# Substitutions in a nanobody against a bacterial DUF4325 domain-containing protein

Target, a DUF4325 domain-containing protein: MIVVDKKKYKMAINETAKEVHVQVHGLIREEDAEGYMKDLQDTINKVSRREYTLVVDSTHQTPVPSKVLPQLEGAMQFYTTLGFKDILVVKPSSKIAQVQIRNVLERIVFTGKLVDKIPHSM

Starting nanobody, numbered sequentially: EVQLVESGGGLVQPGGSLTLSCAASGFTISSATLAWYRQAPGKKRELVAGIESDGETTYMDSVKGRFTISRDNAKNSVYLQMNSLRAEDTAVYYCAAFRFFDAFKIYWGQGTLVTVSS

This is the structural model for those sequences.
């Protein structure tokens, strides 16, 4: 069930699979951040997080400039603080973006998994 | 200027208690997610506990039931109460803040050393 469907991001809950899906389609800038955070909190507060997997769907993530990598690190690190049972990060289609995501996850405290495909549809 | 300043570290015997404090300046913590991390010598930094703006908390498994994270928005501070301390809790403890209004930046404190030794 899609809960949020905006130009820059989607959020969905799959109750059968116990998954919350977050897909970001581009760069969340300062002017978008408040709305993004409100939507995220509203979404994850609908579920018992310790029973749910967070799926960070990076499939469409494009390469970012190196000056933006700290923000990507911050976002990924933030997701690990939310109390989900597991975290899955989906590999981007772009090979360059795949390398960026892999390097980001290696530099942060990451206890989840990097996977090839989303486990279930939104 | 954003700053996080930790305090309360020190030497304590196994089974003892400490309270770590982290005072934030240059922003209000009310909309931030705050966390405590630790780094033992030769190890990677690890998440100990996190607390969201709405008060929801998370803990690493090895500290559940022994550590409590809390926030006081009026004092612009976050705390870590550490009870039943063990030798493996020896580490430098870091306060972190996640501010999404500032392009998803992580802000780190300087760290405070906790040594658990008999």
């Amino acid at each position: 069930m899609i809960v949020v469907d905006k130009k820059k991001y989607k959020m969905a809950i799959n109750e059968t699979a116990k998954e919350v899906h977050v897909q970001v389609h581009g760069l969340i800038r300062e002017e978008d951040a408040e709305g993004y955070m409100k939507d995220l909190q509203d979404t994850i507060n609908k579920v018992s997080r310790r029973e749910y997997t967070l799926v960070v769907d990076s499939t469409h993530q494009t390469p970012v400039p190196s000056k933006v990598l700290p923000q990507l690190e911050g976002a990924m690190q933030f997701y690990t603080t939310l109390g989900f049972k597991d975290i899955l990060v989906v590999k981007p289609s772009s090979k360059i973006a795949q390398v960026q995501i892999r390097n980001v996850l290696e530099r942060i405290v990451f206890t989840g998994k990097l996977v090839d495909k989303i486990p279930h549809s939104m | 200027e954003v700053q996080l300043v930790e305090s309360g570290g020190g030497l304590v015997q196994p089974g003892g208690s400490l309270t770590l404090s982290c005072a934030a300046s240059g922003f209000t913590i009310s909309s931030a997610t705050l966390a405590w991390y630790r780094q033992a010598p030769g190890k990677k930094r690890e998440l100990v506990a996190g607390i969201e703006s709405d008060g929801e908390t998370t803990y690493m498994d090895s500290v559940k039931g022994r550590f409590t994270i809390s926030r006081d928005n009026a004092k612009n501070s976050v705390y870590l109460q550490m009870n039943s301390l063990r030798a493996e809790d020896t580490a430098v403890y870091y306060c972190a803040a996640f501010r999404f209004f500032d392009a998803f930046k992580i802000y780190w404190g300087q760290g405070t050393l906790v040594t658990v030794s008999s």

All structures and binding outcomes here are predictions, with no experimental measurements behind them.

## Trial 1: Phe98→Asn

Phe98→Asn, in the binder's CDR3, was predicted to be severely damaging. The phenyl ring had rested against Gln77, Phe78 and Thr81 on a target helix, and with asparagine the model could not place the binder reliably. A short polar amide probably could not replace that broad nonpolar surface.

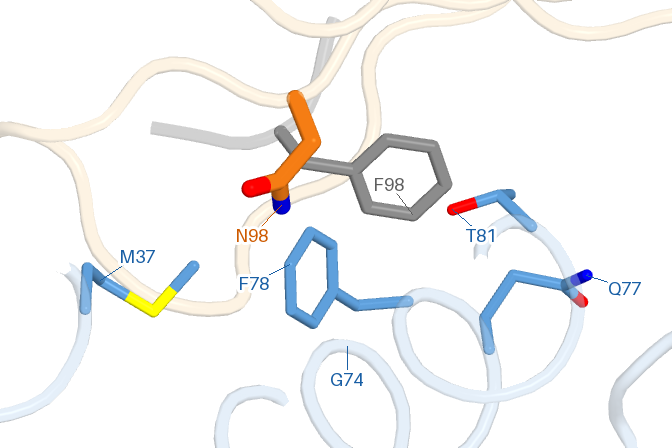
Phe98→Asn beside target Gln77, Phe78 and Thr81, with the old side chain gray, the new one orange and target residues blue. Throughout, dashed lines are the polar contacts of just the one model drawn; the discussion ignores those that don't recur across predictions.

## Trial 2: Ser53→Tyr

Ser53→Tyr, in CDR2, scored below the starting design. Serine had hydrogen-bonded to target Gln41, whereas the tyrosine variant had no dependable binding geometry. The large ring may have been hard to accommodate there.

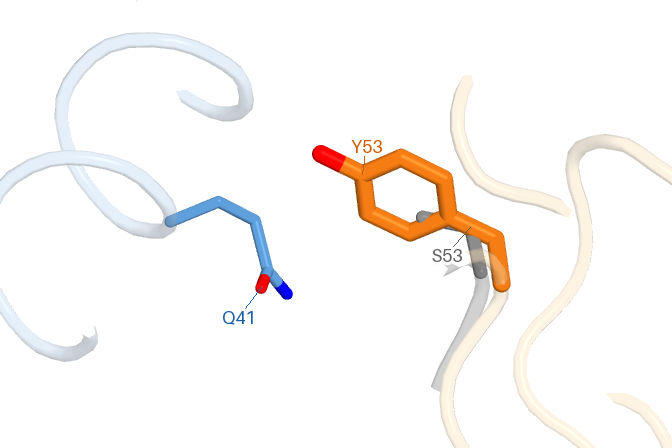
Ser53→Tyr beside target Gln41.

## Trial 3: Phe104→Leu

Predicted affinity decreased with Phe104→Leu. This CDR3 phenylalanine had packed against target Ile28, Tyr36 and Ala75, and its replacement left the complex uncertain. Leucine is also hydrophobic, which suggests that the ring's size or flat shape mattered.

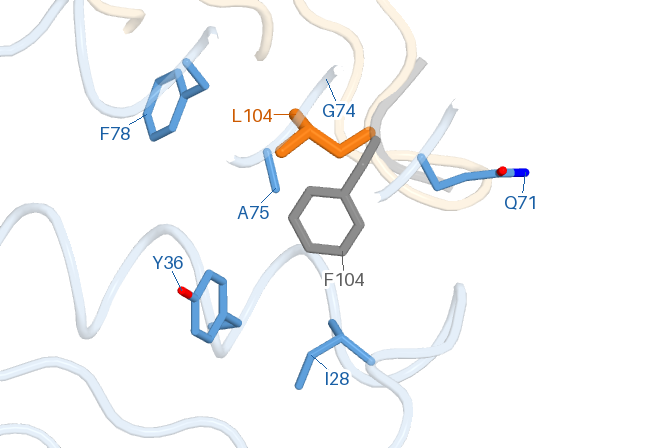
Phe104→Leu among target Ile28, Tyr36, Ala75 and Phe78.

## Trial 4: Ser53→Pro

Ser53→Pro was predicted to bind better than the start and became the running best. The hydrogen bond to target Gln41 gave way to a glancing touch, so the contacts did not explain the gain. Proline is compact and restricts the backbone, and it may have steadied CDR2 without tyrosine's bulk.

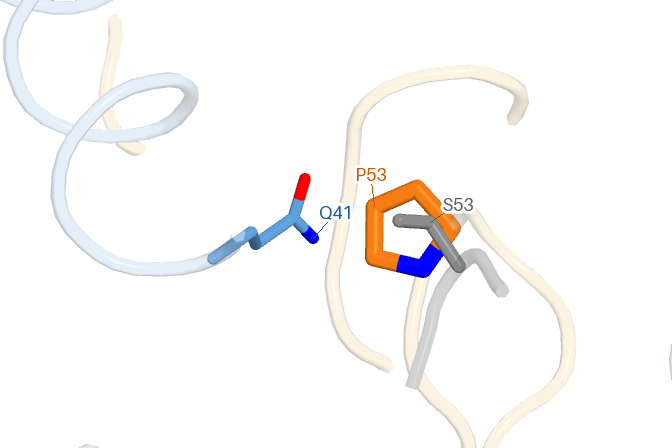
Ser53→Pro beside target Gln41.

## Trial 5: Phe98→Tyr

With Phe98→Tyr, the design was far less likely to bind, by the model. Phenylalanine's packing against target Gln77, Phe78 and Thr81 was replaced by no convincing arrangement. Tyrosine adds only a hydroxyl, which perhaps lacked room or a hydrogen-bond partner.

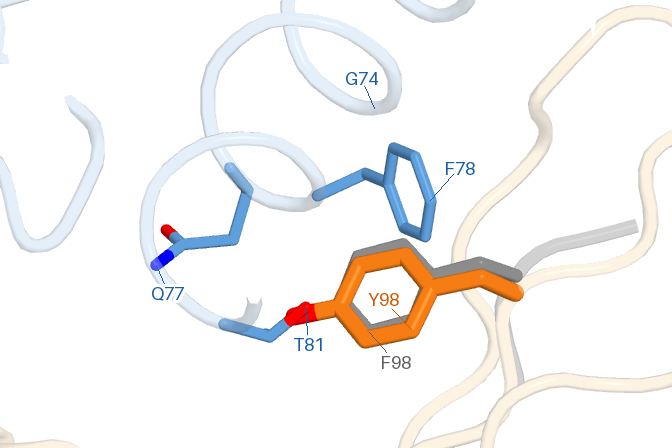
Phe98→Tyr near target Gln77, Phe78 and Thr81.

## Trial 6: Thr33→Val

Thr33→Val, in CDR1, was predicted to bind worse. Like threonine, valine lay against target Phe78, but binder Phe104 lost its contact with target Met37. Exchanging a hydroxyl for a methyl hardly alters size, so the loss of polarity was a plausible cause.

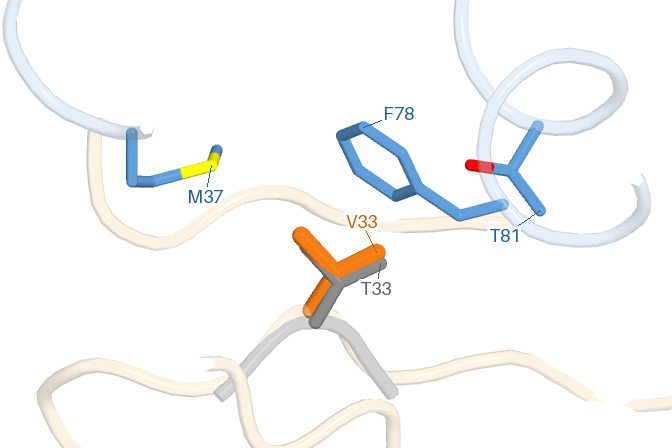
Thr33→Val near target Met37, Phe78 and Thr81.

## Trial 7: Thr33→Ile

Thr33→Ile scored far below the running best. Threonine had leaned on target Phe78, but with isoleucine the binder had no reliable placement. Isoleucine lacks the hydroxyl and adds bulk to a side chain branched near the backbone, possibly compounding valine's problem.

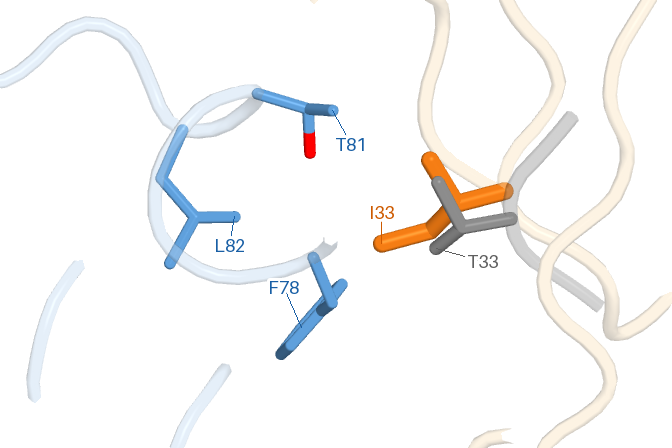
Thr33→Ile near target Phe78, Thr81 and Leu82.

## Trial 8: Phe98→Leu

Phe98→Leu sharply decreased predicted affinity. Without the ring against target Gln77, Phe78 and Thr81, the model produced no trustworthy complex. Hydrophobicity alone seemed insufficient, perhaps because branched leucine cannot cover the helix as a flat ring does.

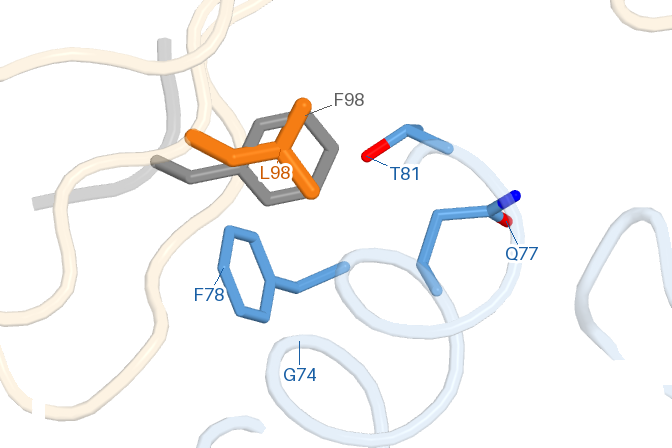
Phe98→Leu beside target Gly74, Gln77, Phe78 and Thr81.

## Trial 9: Thr58→Asn

Thr58→Asn, in CDR2, was predicted to be advantageous and joined Pro53 in the running best. Both side chains hydrogen-bonded to the backbone of target Thr81 and touched target Gly83, leaving no obvious explanation in the contacts. Asparagine's amide may have been better suited to the exposed backbone at the end of this helix.

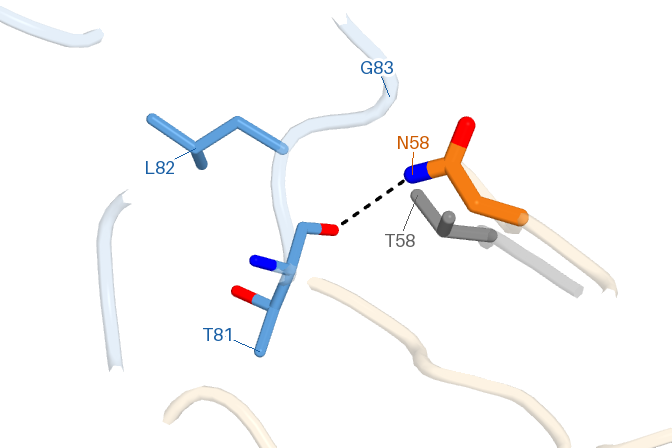
Thr58→Asn beside target Thr81, Leu82 and Gly83.

## Trial 10: Phe101→Lys

Predicted affinity increased with Phe101→Lys, which was carried forward. The CDR3 phenylalanine had only grazed target Glu30, while lysine packed against target Glu34. A positive side chain plausibly suited this acidic patch better than an underused hydrophobic ring, although no salt bridge appeared.

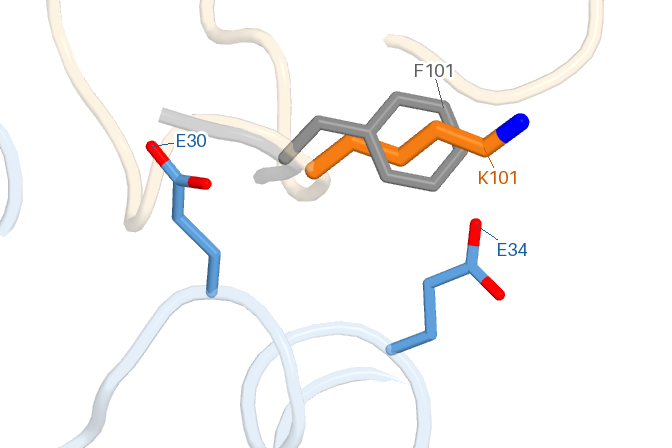
Phe101→Lys near target Glu30 and Glu34.

## Trial 11: Lys101→Thr

Lys101→Thr scored about level with the running best, and lysine stayed. Packing against target Glu34 dwindled to faint contact with it and with Glu30. Since neutral threonine did about as well, the earlier gain may have owed more to removing phenylalanine than to adding charge.

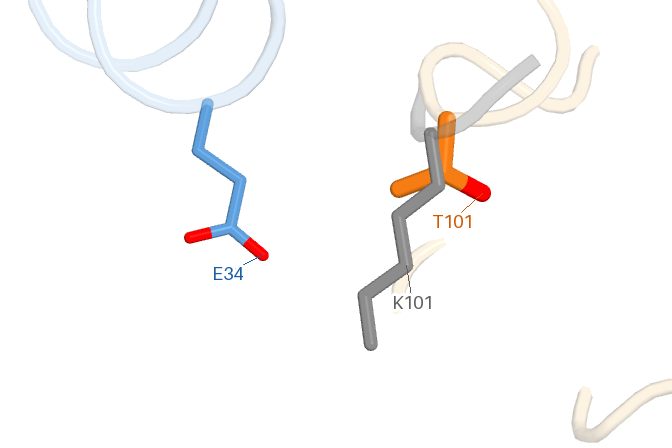
Lys101→Thr beside target Glu34.

## Trial 12: Phe104→Met

The Phe104→Met variant was predicted to bind worse. In the running best, the ring touched target Tyr36, Met37, Ala75 and Phe78, spanning two helices. Methionine lost Tyr36 and kept the rest, suggesting that a flexible chain filled this hydrophobic site less completely.

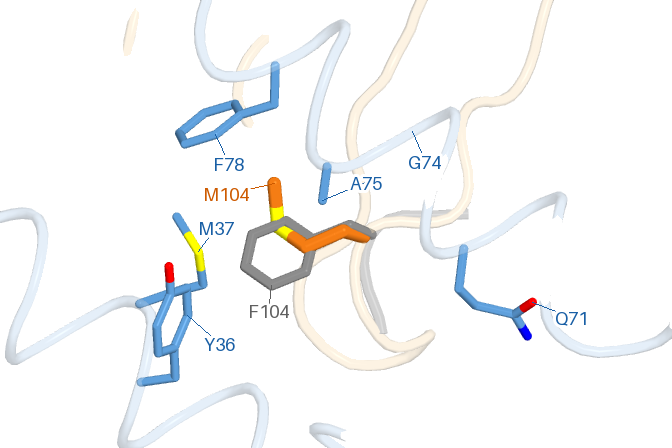
Phe104→Met among target Tyr36, Met37, Ala75 and Phe78.

## Trial 13: Phe104→Tyr

Phe104→Tyr made binding less likely, by the model. Tyrosine kept the ring's contacts and added target Gly74, while binder Glu52 gained a hydrogen bond to target Gln41. These additions did not account for the decline, which might reflect the cost of burying a hydroxyl among nonpolar groups.

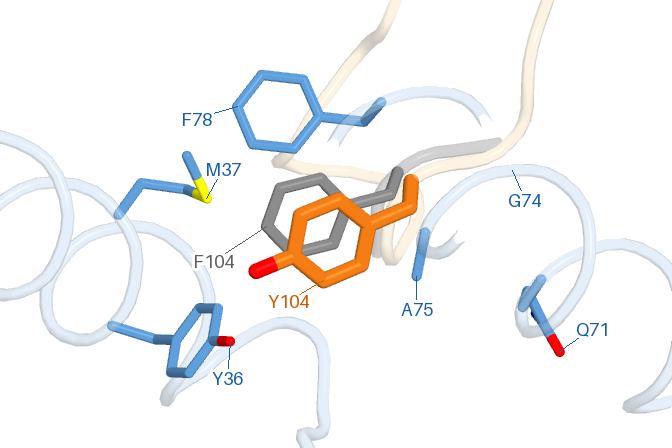
Phe104→Tyr among target Tyr36, Met37, Gly74, Ala75 and Phe78.

## Trial 14: Phe104→Ser

A large decrease in predicted affinity followed Phe104→Ser. Serine reached only target Ala75, giving up Tyr36, Met37 and Phe78. The small polar side chain probably left most of the hydrophobic site empty.

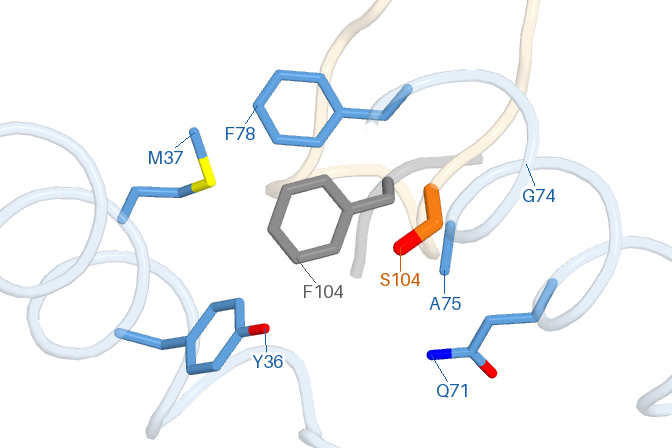
Phe104→Ser among target Tyr36, Met37, Ala75 and Phe78.

## Trial 15: Asp54→Ser

Asp54→Ser, in CDR2, was predicted to be tolerated, with no clear gain, so aspartate remained. Its hydrogen bond to target Asn45 disappeared, and serine found no consistent partner on the target. That bond apparently contributed little, as is common where water competes for polar groups.

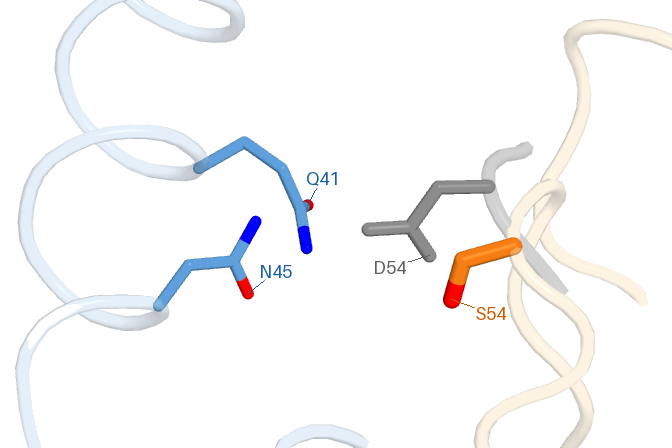
Asp54→Ser near target Gln41 and Asn45.

## Trial 16: Thr33→Phe

Thr33→Phe scored below the running best. Where threonine had touched target Phe78, the ring also reached Met37, Gln41 and Leu82, but binder Tyr37 lost its hydrogen bond to target Gln77. The added bulk may have shifted the interface at a cost that outweighed the extra packing.

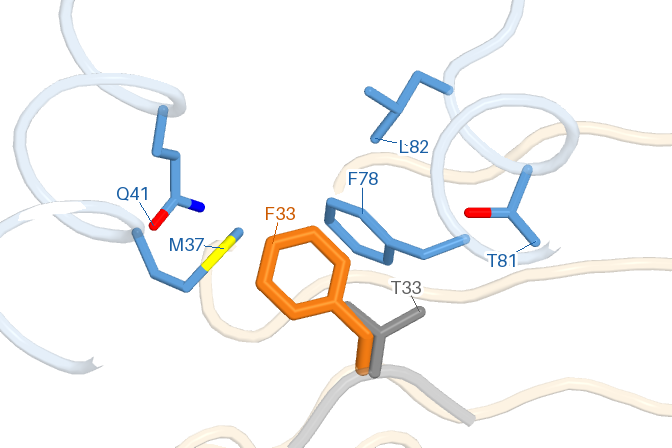
Thr33→Phe among target Met37, Gln41, Phe78 and Leu82.

## Trial 17: Phe98→Leu

Phe98→Leu, repeated with Asn58 and Lys101 now in the binder, was again predicted to be severely damaging. Removing the ring from target Gln77, Phe78 and Thr81 once more left the binding mode unresolved. The gains elsewhere did not appear to relieve the dependence on Phe98.

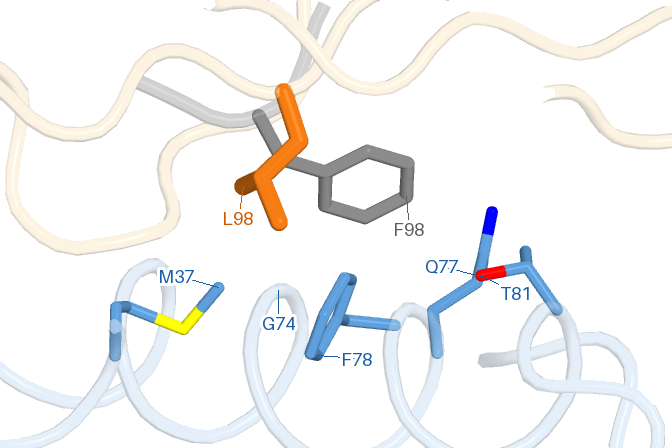
Phe98→Leu near target Met37, Gln77, Phe78 and Thr81.

## Trial 18: Thr33→Gln

Thr33→Gln was predicted to bind better and entered the running best. Glutamine preserved the packing against target Phe78 and added a hydrogen bond to target Thr81. Elsewhere, binder Phe98 gained contact with target Gly74 and binder Lys105 with target Pro70, while binder Phe100 lost target Phe78. Unlike valine, isoleucine or phenylalanine, glutamine offers a flexible stem with a polar tip, which probably let it serve both nonpolar and polar neighbors.

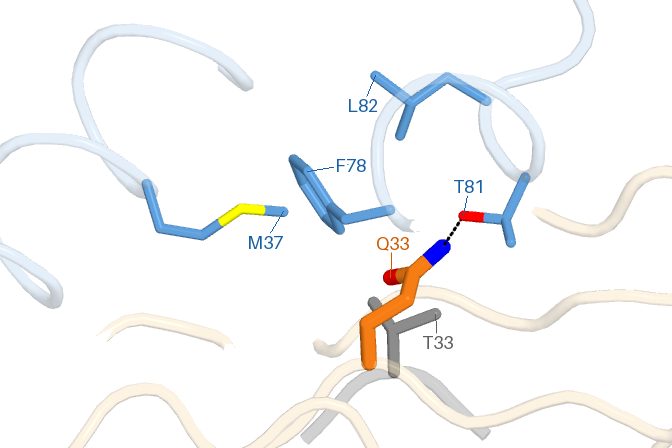
Thr33→Gln near target Met37, Phe78, Thr81 and Leu82.

## Trial 19: Glu56→Asp

Predicted affinity was essentially unchanged by Glu56→Asp in CDR2, and glutamate was retained. Glutamate had only brushed target Arg49, whereas aspartate formed a salt bridge with it. However, binder Asn58 lost a hydrogen bond that it had by then acquired to the backbone of target Leu82, and the two effects may have canceled.

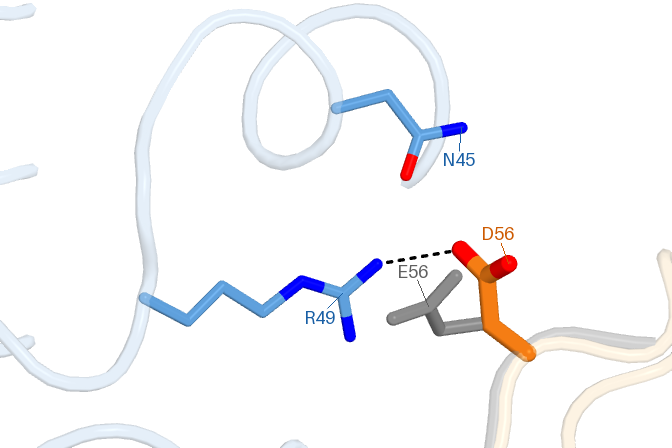
Glu56→Asp near target Asn45 and Arg49.

## Thr33→Gln + Ser53→Pro + Thr58→Asn + Phe101→Lys

The best design overall combined these four substitutions. It was predicted to bind far better than the start, with a confidently modeled interface.

Final nanobody: EVQLVESGGGLVQPGGSLTLSCAASGFTISSAQLAWYRQAPGKKRELVAGIEPDGETNYMDSVKGRFTISRDNAKNSVYLQMNSLRAEDTAVYYCAAFRFKDAFKIYWGQGTLVTVSS

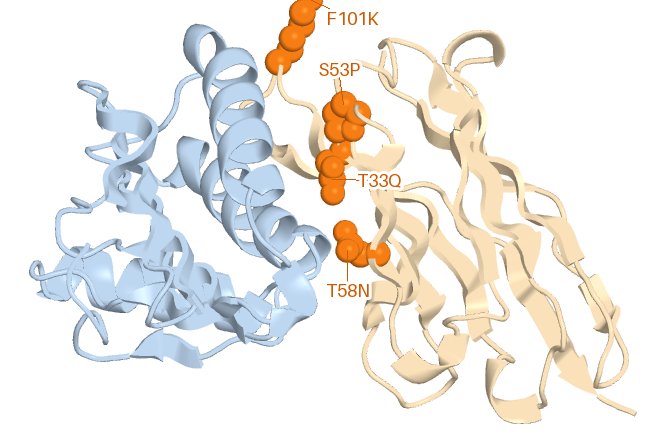
The whole final complex, with the target pale blue, the binder pale orange and side chains that differ from the start as orange spheres.

## What the target wants from a binder

The predictions favored phenylalanine at binder positions 98 and 104. In the final model, Phe98 covered target Gly74, Gln77, Phe78 and Thr81, and Phe104 sat among target Ala33, Tyr36, Met37, Ala75 and Phe78. Every replacement tried at either position scored lower, always by a wide margin at 98.

Around this core, the model preferred amides: binder Gln33 to pack against target Phe78 and bond to Thr81, and binder Asn58 to meet the target backbone at Thr81 and Leu82. It also favored compact proline at binder position 53, and lysine or threonine at 101. Binder Tyr37 hydrogen-bonded to target Gln77 and binder Glu52 formed a salt bridge with target Arg49, but neither was varied, so their importance went untested.

In the binder, the predictions argued against smaller side chains or an added hydroxyl at 98 and 104, hydrophobic replacements at 33, and aromatic rings at 53 and 101. Extra contacts alone did not ensure higher predicted affinity. The favored pattern kept both core phenylalanines and refined the polar side chains around them.